The target is a GGDEF domain-containing protein from the Rhizobium/Agrobacterium group.

Target sequence: MKLFAYASLLVLLISHVDSVDAKSARDDLMEKIADVVAFARVCPALEMDTVSITTISIGQSIGKSNRDYDVIDAMANAREGAMRRGGDFWNACETGRRQYGPGGVALPGMLRER

Starting nanobody, numbered sequentially along the chain: QVQLQESGGGLVQAGGSLRLSCAASEHSYLTNATGWFRQAPGKEREFVAAIRTSGGTTYYADSVKGRFTISRDNAKRTQYLQMSSLKPEDTAVYYCAALLGSGRPIPPEDYDYWGQGTQVTVSS

Modelled complex:
Amino acid sequence: MKLFAYASLLVLLISHVDSVDAKSARDDLMEKIADVVAFARVCPALEMDTVSITTISIGQSIGKSNRDYDVIDAMANAREGAMRRGGDFWNACETGRRQYGPGGVALPGMLRER
Amino acid sequence: QVQLQESGGGLVQAGGSLRLSCAASEHSYLTNATGWFRQAPGKEREFVAAIRTSGGTTYYADSVKGRFTISRDNAKRTQYLQMSSLKPEDTAVYYCAALLGSGRPIPPEDYDYWGQGTQVTVSS
């Protein structure tokens, strides 16, 4: 009455390559710009180096479409909110300096002391 | 670099209305707030209104509350100042400005980028 076909598990291949594609350099930069914008909003001691930011934005054609604006705005707003809700557990100025200051480990030179 | 261009100024009779527009350049995603200031001849530039990029929180000078409304159209990278019930005292050059840093968007010295201005003249 019942047929058992045992599909081996060839699990079969998750090397199936519908990989979630690696984040593009453009998407990575947009996330970093959103970080920088959010740190500048939250931390009075830091300001954006807008020349540096716009220079690297041009290299990835960021800002040419309204979609870019919506994406960066949404990400920056979410990051700002998270930083403000973090209270004592989140030191935005220290983190912003470490990630984006002159020797910043994520993207140097995007933030500087005001 | 954020560049700003005002439009919509002109001559209007007292009690009338105008809508000013402020169009921003490709990098306006860097802004935290955009605002309007005005300067009449012989007077200091004064705050009129501002709106934050996130959440849309608005700010108004007491002298314009209830008469002016600021709004933002992100799809067009433009913000608007709807001015109603205009008075001769509203006569001034109106400047659009962008604030990128932290803080409340009221002192003019905290704003990073400025437009060239558009004249509004309210005749009696």

The structures here are models, and every effect on binding is predicted from them rather than measured.

Y29F/S54R scores far below the starting design. Originally, Y29 in CDR1 nestles among target I33, Y69 and I72 and hydrogen-bonds to S57, while S54 in CDR2 hydrogen-bonds to target N77. Phenylalanine removes a hydroxyl and arginine adds bulk and charge, but the mutant has no reliable pose to show which matters.

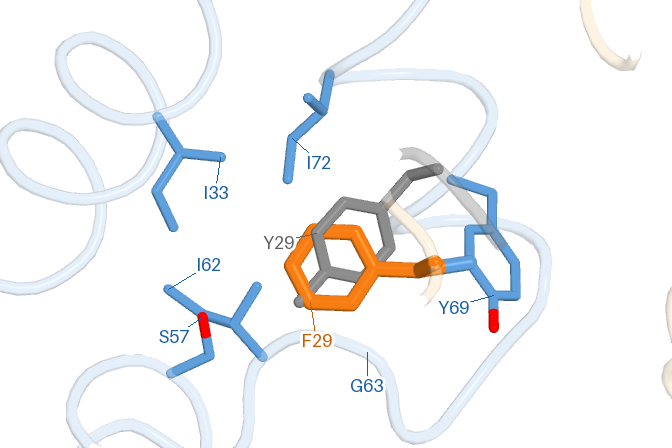
Y29F near target I33, S57, Y69 and I72, with the old side chain gray, the new one orange and target residues blue. Dashes in these pictures mark polar contacts in a single prediction; the text counts only contacts that most of the models share.

With S54R alone, predicted affinity also falls sharply. The serine's bond to target N77 gives way to an uncertain placement of the nanobody. Arginine is thus enough to upset this design, leaving the effect of Y29F unresolved.

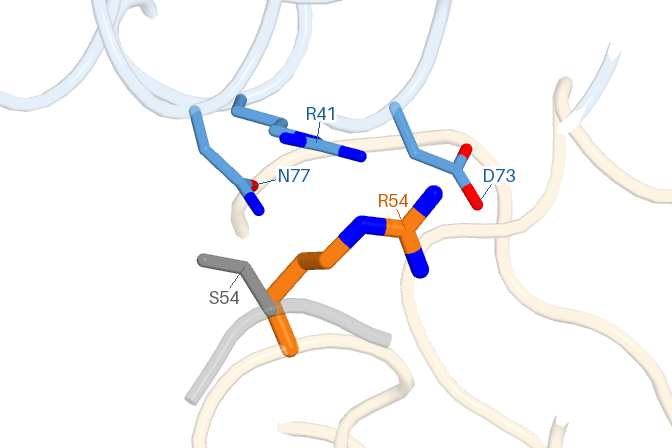
S54R beside target R41, D73 and N77.

H27F/T31I, in CDR1, is a far better predicted binder and becomes the working design. F27 keeps the histidine's contact with target T54 and its backbone hydrogen bond to Y69, and also reaches I58, a natural partner for a hydrophobic ring. I31 preserves the backbone bond to target R41. In the framework, binder R77 trades a hydrogen bond to target Y69 for a salt bridge with D70, and binder A75 loses its bond to target N66. Added nonpolar contact may explain the gain, though this mutant cannot apportion it.

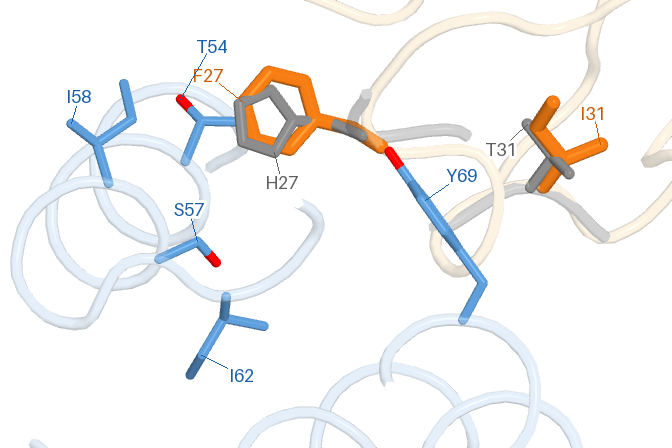
H27F/T31I, shown with target T54, I58 and Y69.

F27W/S28L/N32E scores far below the working design. It enlarges the ring lying against target T54 and I58, puts leucine where serine meets target Y69, and places an acid by target R41. No dependable pose emerges, and any of these mutations could be responsible.

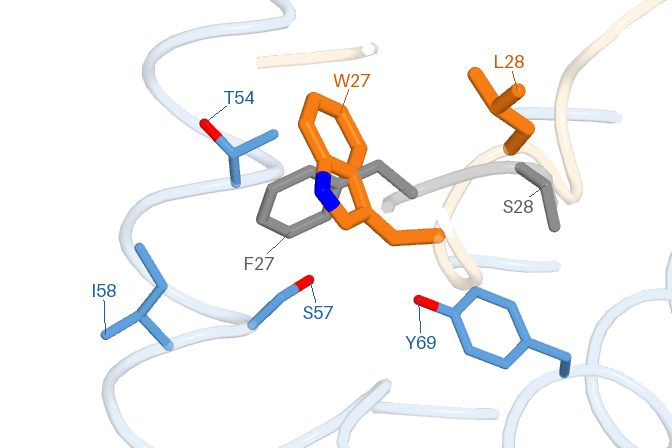
F27W/S28L overlaid on the earlier design's pose, near target T54, I58 and Y69.

N32E by itself is a much poorer predicted binder. N32 rests against target R41, so glutamate might seem to offer a salt bridge, yet the model cannot settle on a complex. The site may need asparagine's particular size and neutral amide.

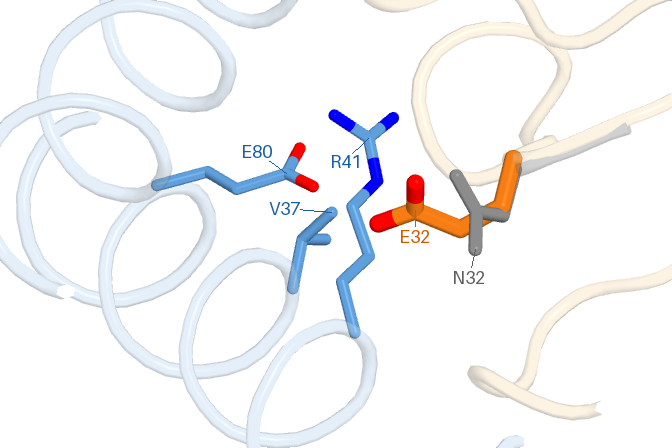
N32E overlaid on the earlier design's pose, near target V37, R41 and E80.

S28M/I31Y lowers predicted affinity. M28 stays against target Y69 and adds a backbone hydrogen bond to it, while binder V2 and E26 pick up contacts around target T50 and T54. However, Y31 only grazes target R41, where I31 made a backbone bond. Binder F27 also loses its bond to target Y69, and binder R77 lets go of Y69 and D70. The new contacts apparently do not repay those losses.

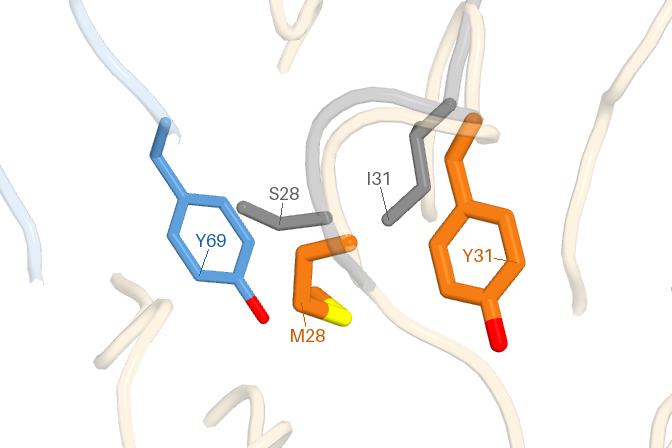
S28M/I31Y, shown with target Y69.

G101N, in CDR3, raises predicted affinity and joins the working design. The glycine only brushes target A40, R41 and R114, whereas asparagine lies against E47 and hydrogen-bonds to the backbone of M48, both strand residues. Neighboring binder S102 gains a backbone bond to target R114. A short amide suits exposed backbone, and this anchoring plausibly outweighs the loss of binder R77's salt bridge to target D70.

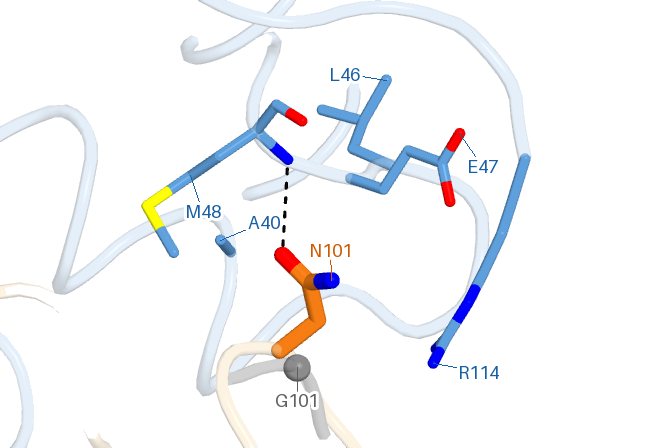
G101N among target A40, E47, M48 and R114.

Reverting position 27 with F27H makes predicted affinity fall steeply. Histidine contacts and hydrogen-bonds to target Y69 but leaves T54 and I58, and the pose shifts. Binder L30 gains target T50, but binder I31 and N32 lose their hold on target R41, and binder S54 slips off target N77. This isolates the value of phenylalanine, whose nonpolar ring seems to seat the whole loop.

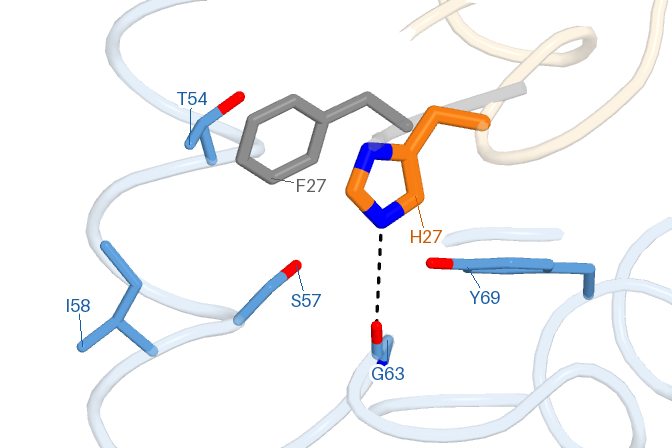
F27H beside target T54, I58 and Y69.

I31V/N32Q scores well below the working design. V31 makes no lasting target contact and Q32 scarcely reaches target R41, which both old residues engaged. Binder S54 loses target N77 and binder S102 loses its backbone bond to target A40, against gains at target N66 and T50. Even conservative changes appear to loosen this region, although their effects are not separated.

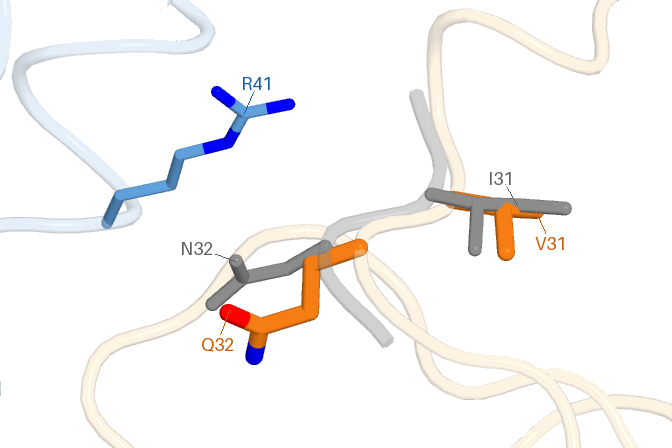
I31V/N32Q next to target R41.

L30Y is a poorer predicted binder. Tyrosine keeps leucine's contacts with target M48 and I53 and adds T50. Binder F27 gains target S57, I62 and G63, while binder S102 loses its packing against target R41. The contacts do not clearly explain the decline, though a compact aliphatic side chain may fit this hydrophobic patch more comfortably.

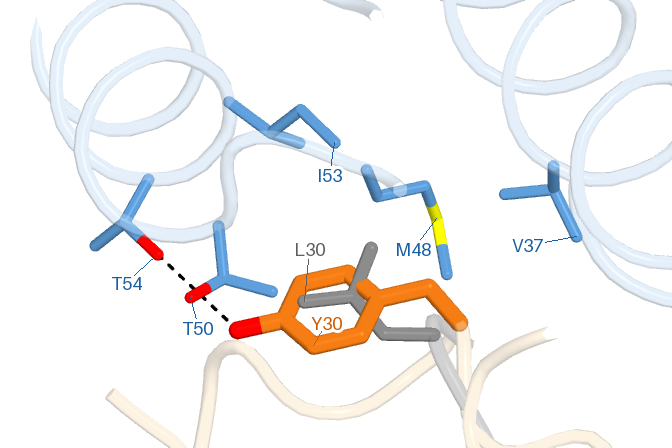
L30Y against target M48, T50 and I53.

Predicted affinity drops heavily with E26Q/Y29L/S54T. E26 had only a glancing contact with target Y69, and S54 sat against target N77. Y29L removes the ring held among target I33, Y69 and I72, making it a reasonable suspect, but without a trustworthy pose the cause stays open.

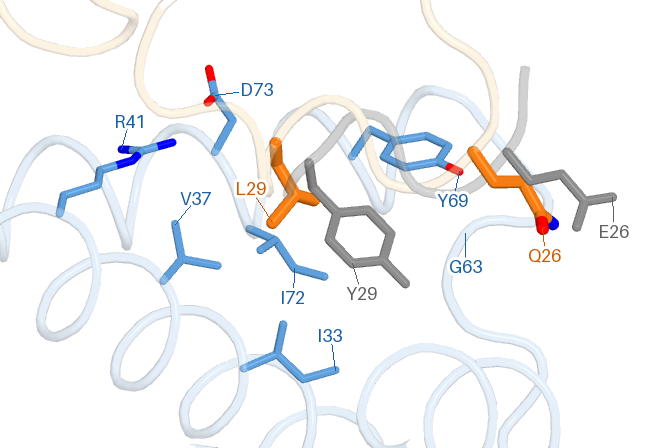
E26Q/Y29L near target I33, Y69 and I72.

N32D scores far below the working design. Aspartate nearly matches the shape of the asparagine that touches target R41, yet no convincing complex forms in the model. Together with N32E, this suggests that an acid is unwelcome here at either length.

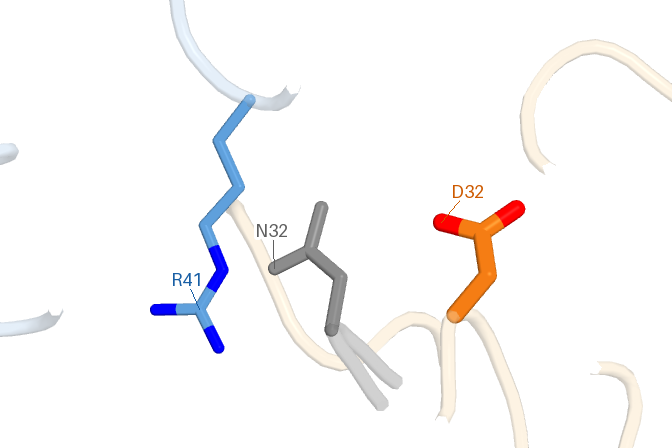
N32D beside target R41.

Y29H/N32D is likewise a much poorer predicted binder. It puts a smaller, more polar ring by target I33 and I72, and the pose is again uncertain. Since N32D does this alone, little can be inferred about histidine.

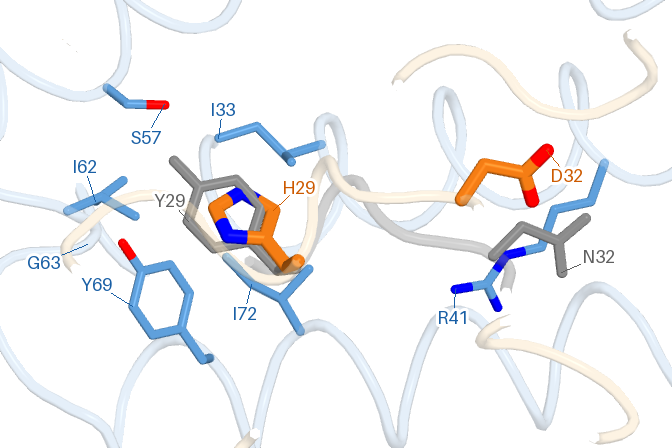
Y29H/N32D, shown with target I33, R41, Y69 and I72.

For S54Y/L100G, predicted affinity falls a long way. Y54 keeps contact with target N77, leans on R41 and hydrogen-bonds to R41 and D73, and binder L30 gains target T50. In CDR3, however, G100 all but loses the contact leucine made with target M48. Uncovering that methionine and making the loop more flexible could account for the fall, but tyrosine is not tested separately.

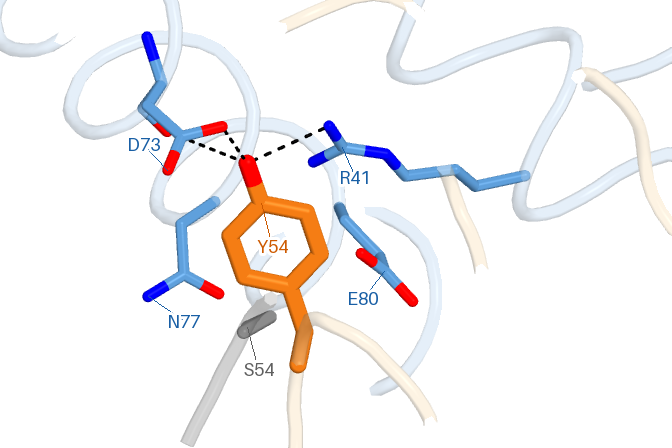
S54Y among target R41, D73, N77 and E80.

Y29V/S102D scores far lower than the working design. Valine cannot span the space the tyrosine fills by target I33, Y69 and I72. Aspartate replaces a serine that touches target R41 and bonds through its backbone to A40 and R114. Either could disturb the fit, and the modeled placement is too doubtful to say which.

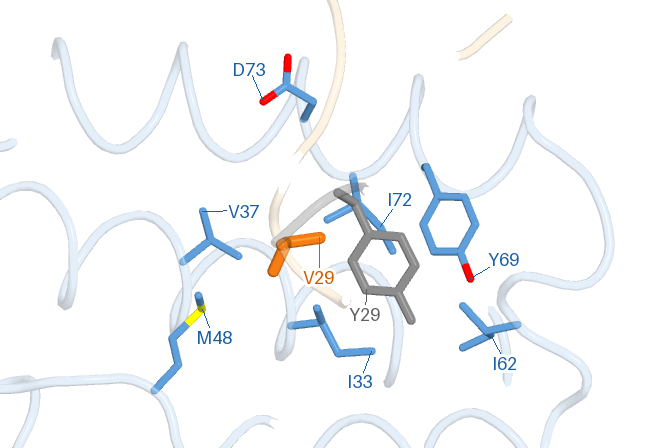
Y29V near target I33, Y69 and I72.

Y29F/S54R/I106D is a better predicted binder and becomes the working design. F29 gives up the hydrogen bond to target S57 but keeps I33, Y69 and I72 and adds I62, a fitting environment for a nonpolar ring. R54 lies along target N77 and E80 and hydrogen-bonds to the N77 backbone, despite like charges nearby on target R84 and R85. Position 106 in CDR3 has no steady target contact before or after, and binder S102 loses its packing against target R41. Y29F/S54R scored far below the starting design, so context matters. The mutations carried forward may support the pair, or D106 may act indirectly; none can be credited alone.

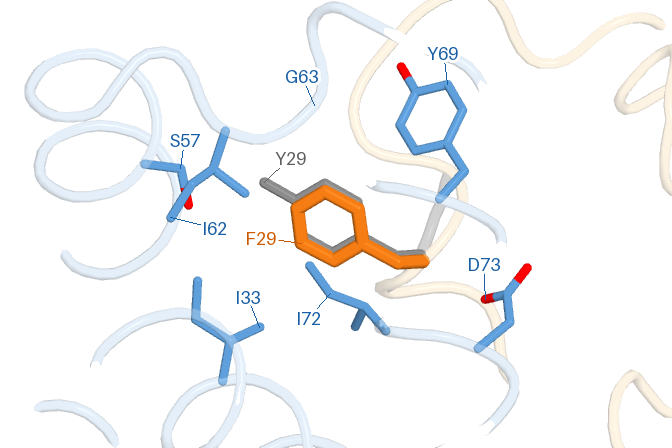
Y29F among target I33, I62, Y69 and I72.

This mutant is the best design overall. It carries H27F/Y29F/T31I/S54R/G101N/I106D, has a confidently modeled interface and scores far above the start.

Final sequence: QVQLQESGGGLVQAGGSLRLSCAASEFSFLINATGWFRQAPGKEREFVAAIRTRGGTTYYADSVKGRFTISRDNAKRTQYLQMSSLKPEDTAVYYCAALLNSGRPDPPEDYDYWGQGTQVTVSS

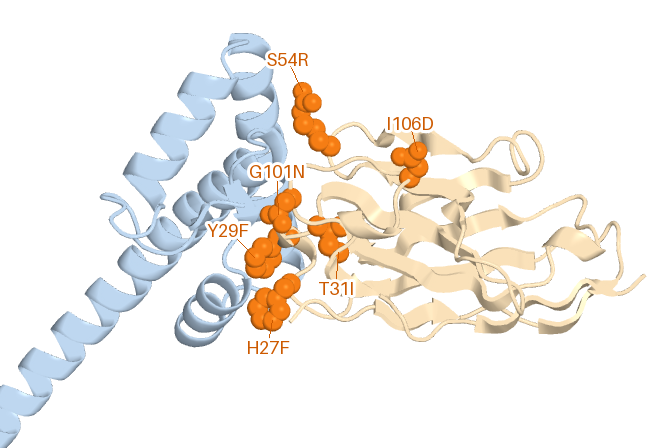
The final complex, with the target pale blue, the binder pale orange and side chains that differ from the start as orange spheres.

The predictions favor a binder whose CDR1 lays hydrophobic side chains across the target's helices: phenylalanine at 27 against target T54 and I58, tyrosine or phenylalanine at 29 among target I33, Y69 and I72, and leucine at 30 on target M48 and I53. Target R41 is best served by the backbone of binder I31 and a neutral asparagine at 32. In CDR3, the models favor L100 covering target M48, N101 bonding to that residue's backbone, and S102 making backbone bonds to target A40 and R114. Binder Y113 adds a hydrogen bond to target T50, and framework R77 pairs with target D70 and D73. Arginine at 54 can reach target N77 and E80, but is favored only in the final combination.

The predictions argue against histidine at 27, tyrosine at 30 and acids at 32. Smaller side chains at 29 and glycine at 100 also look risky, though they appear only alongside other mutations. Extra contacts seem to count for little when a mutant gives up its hold on target R41 or M48.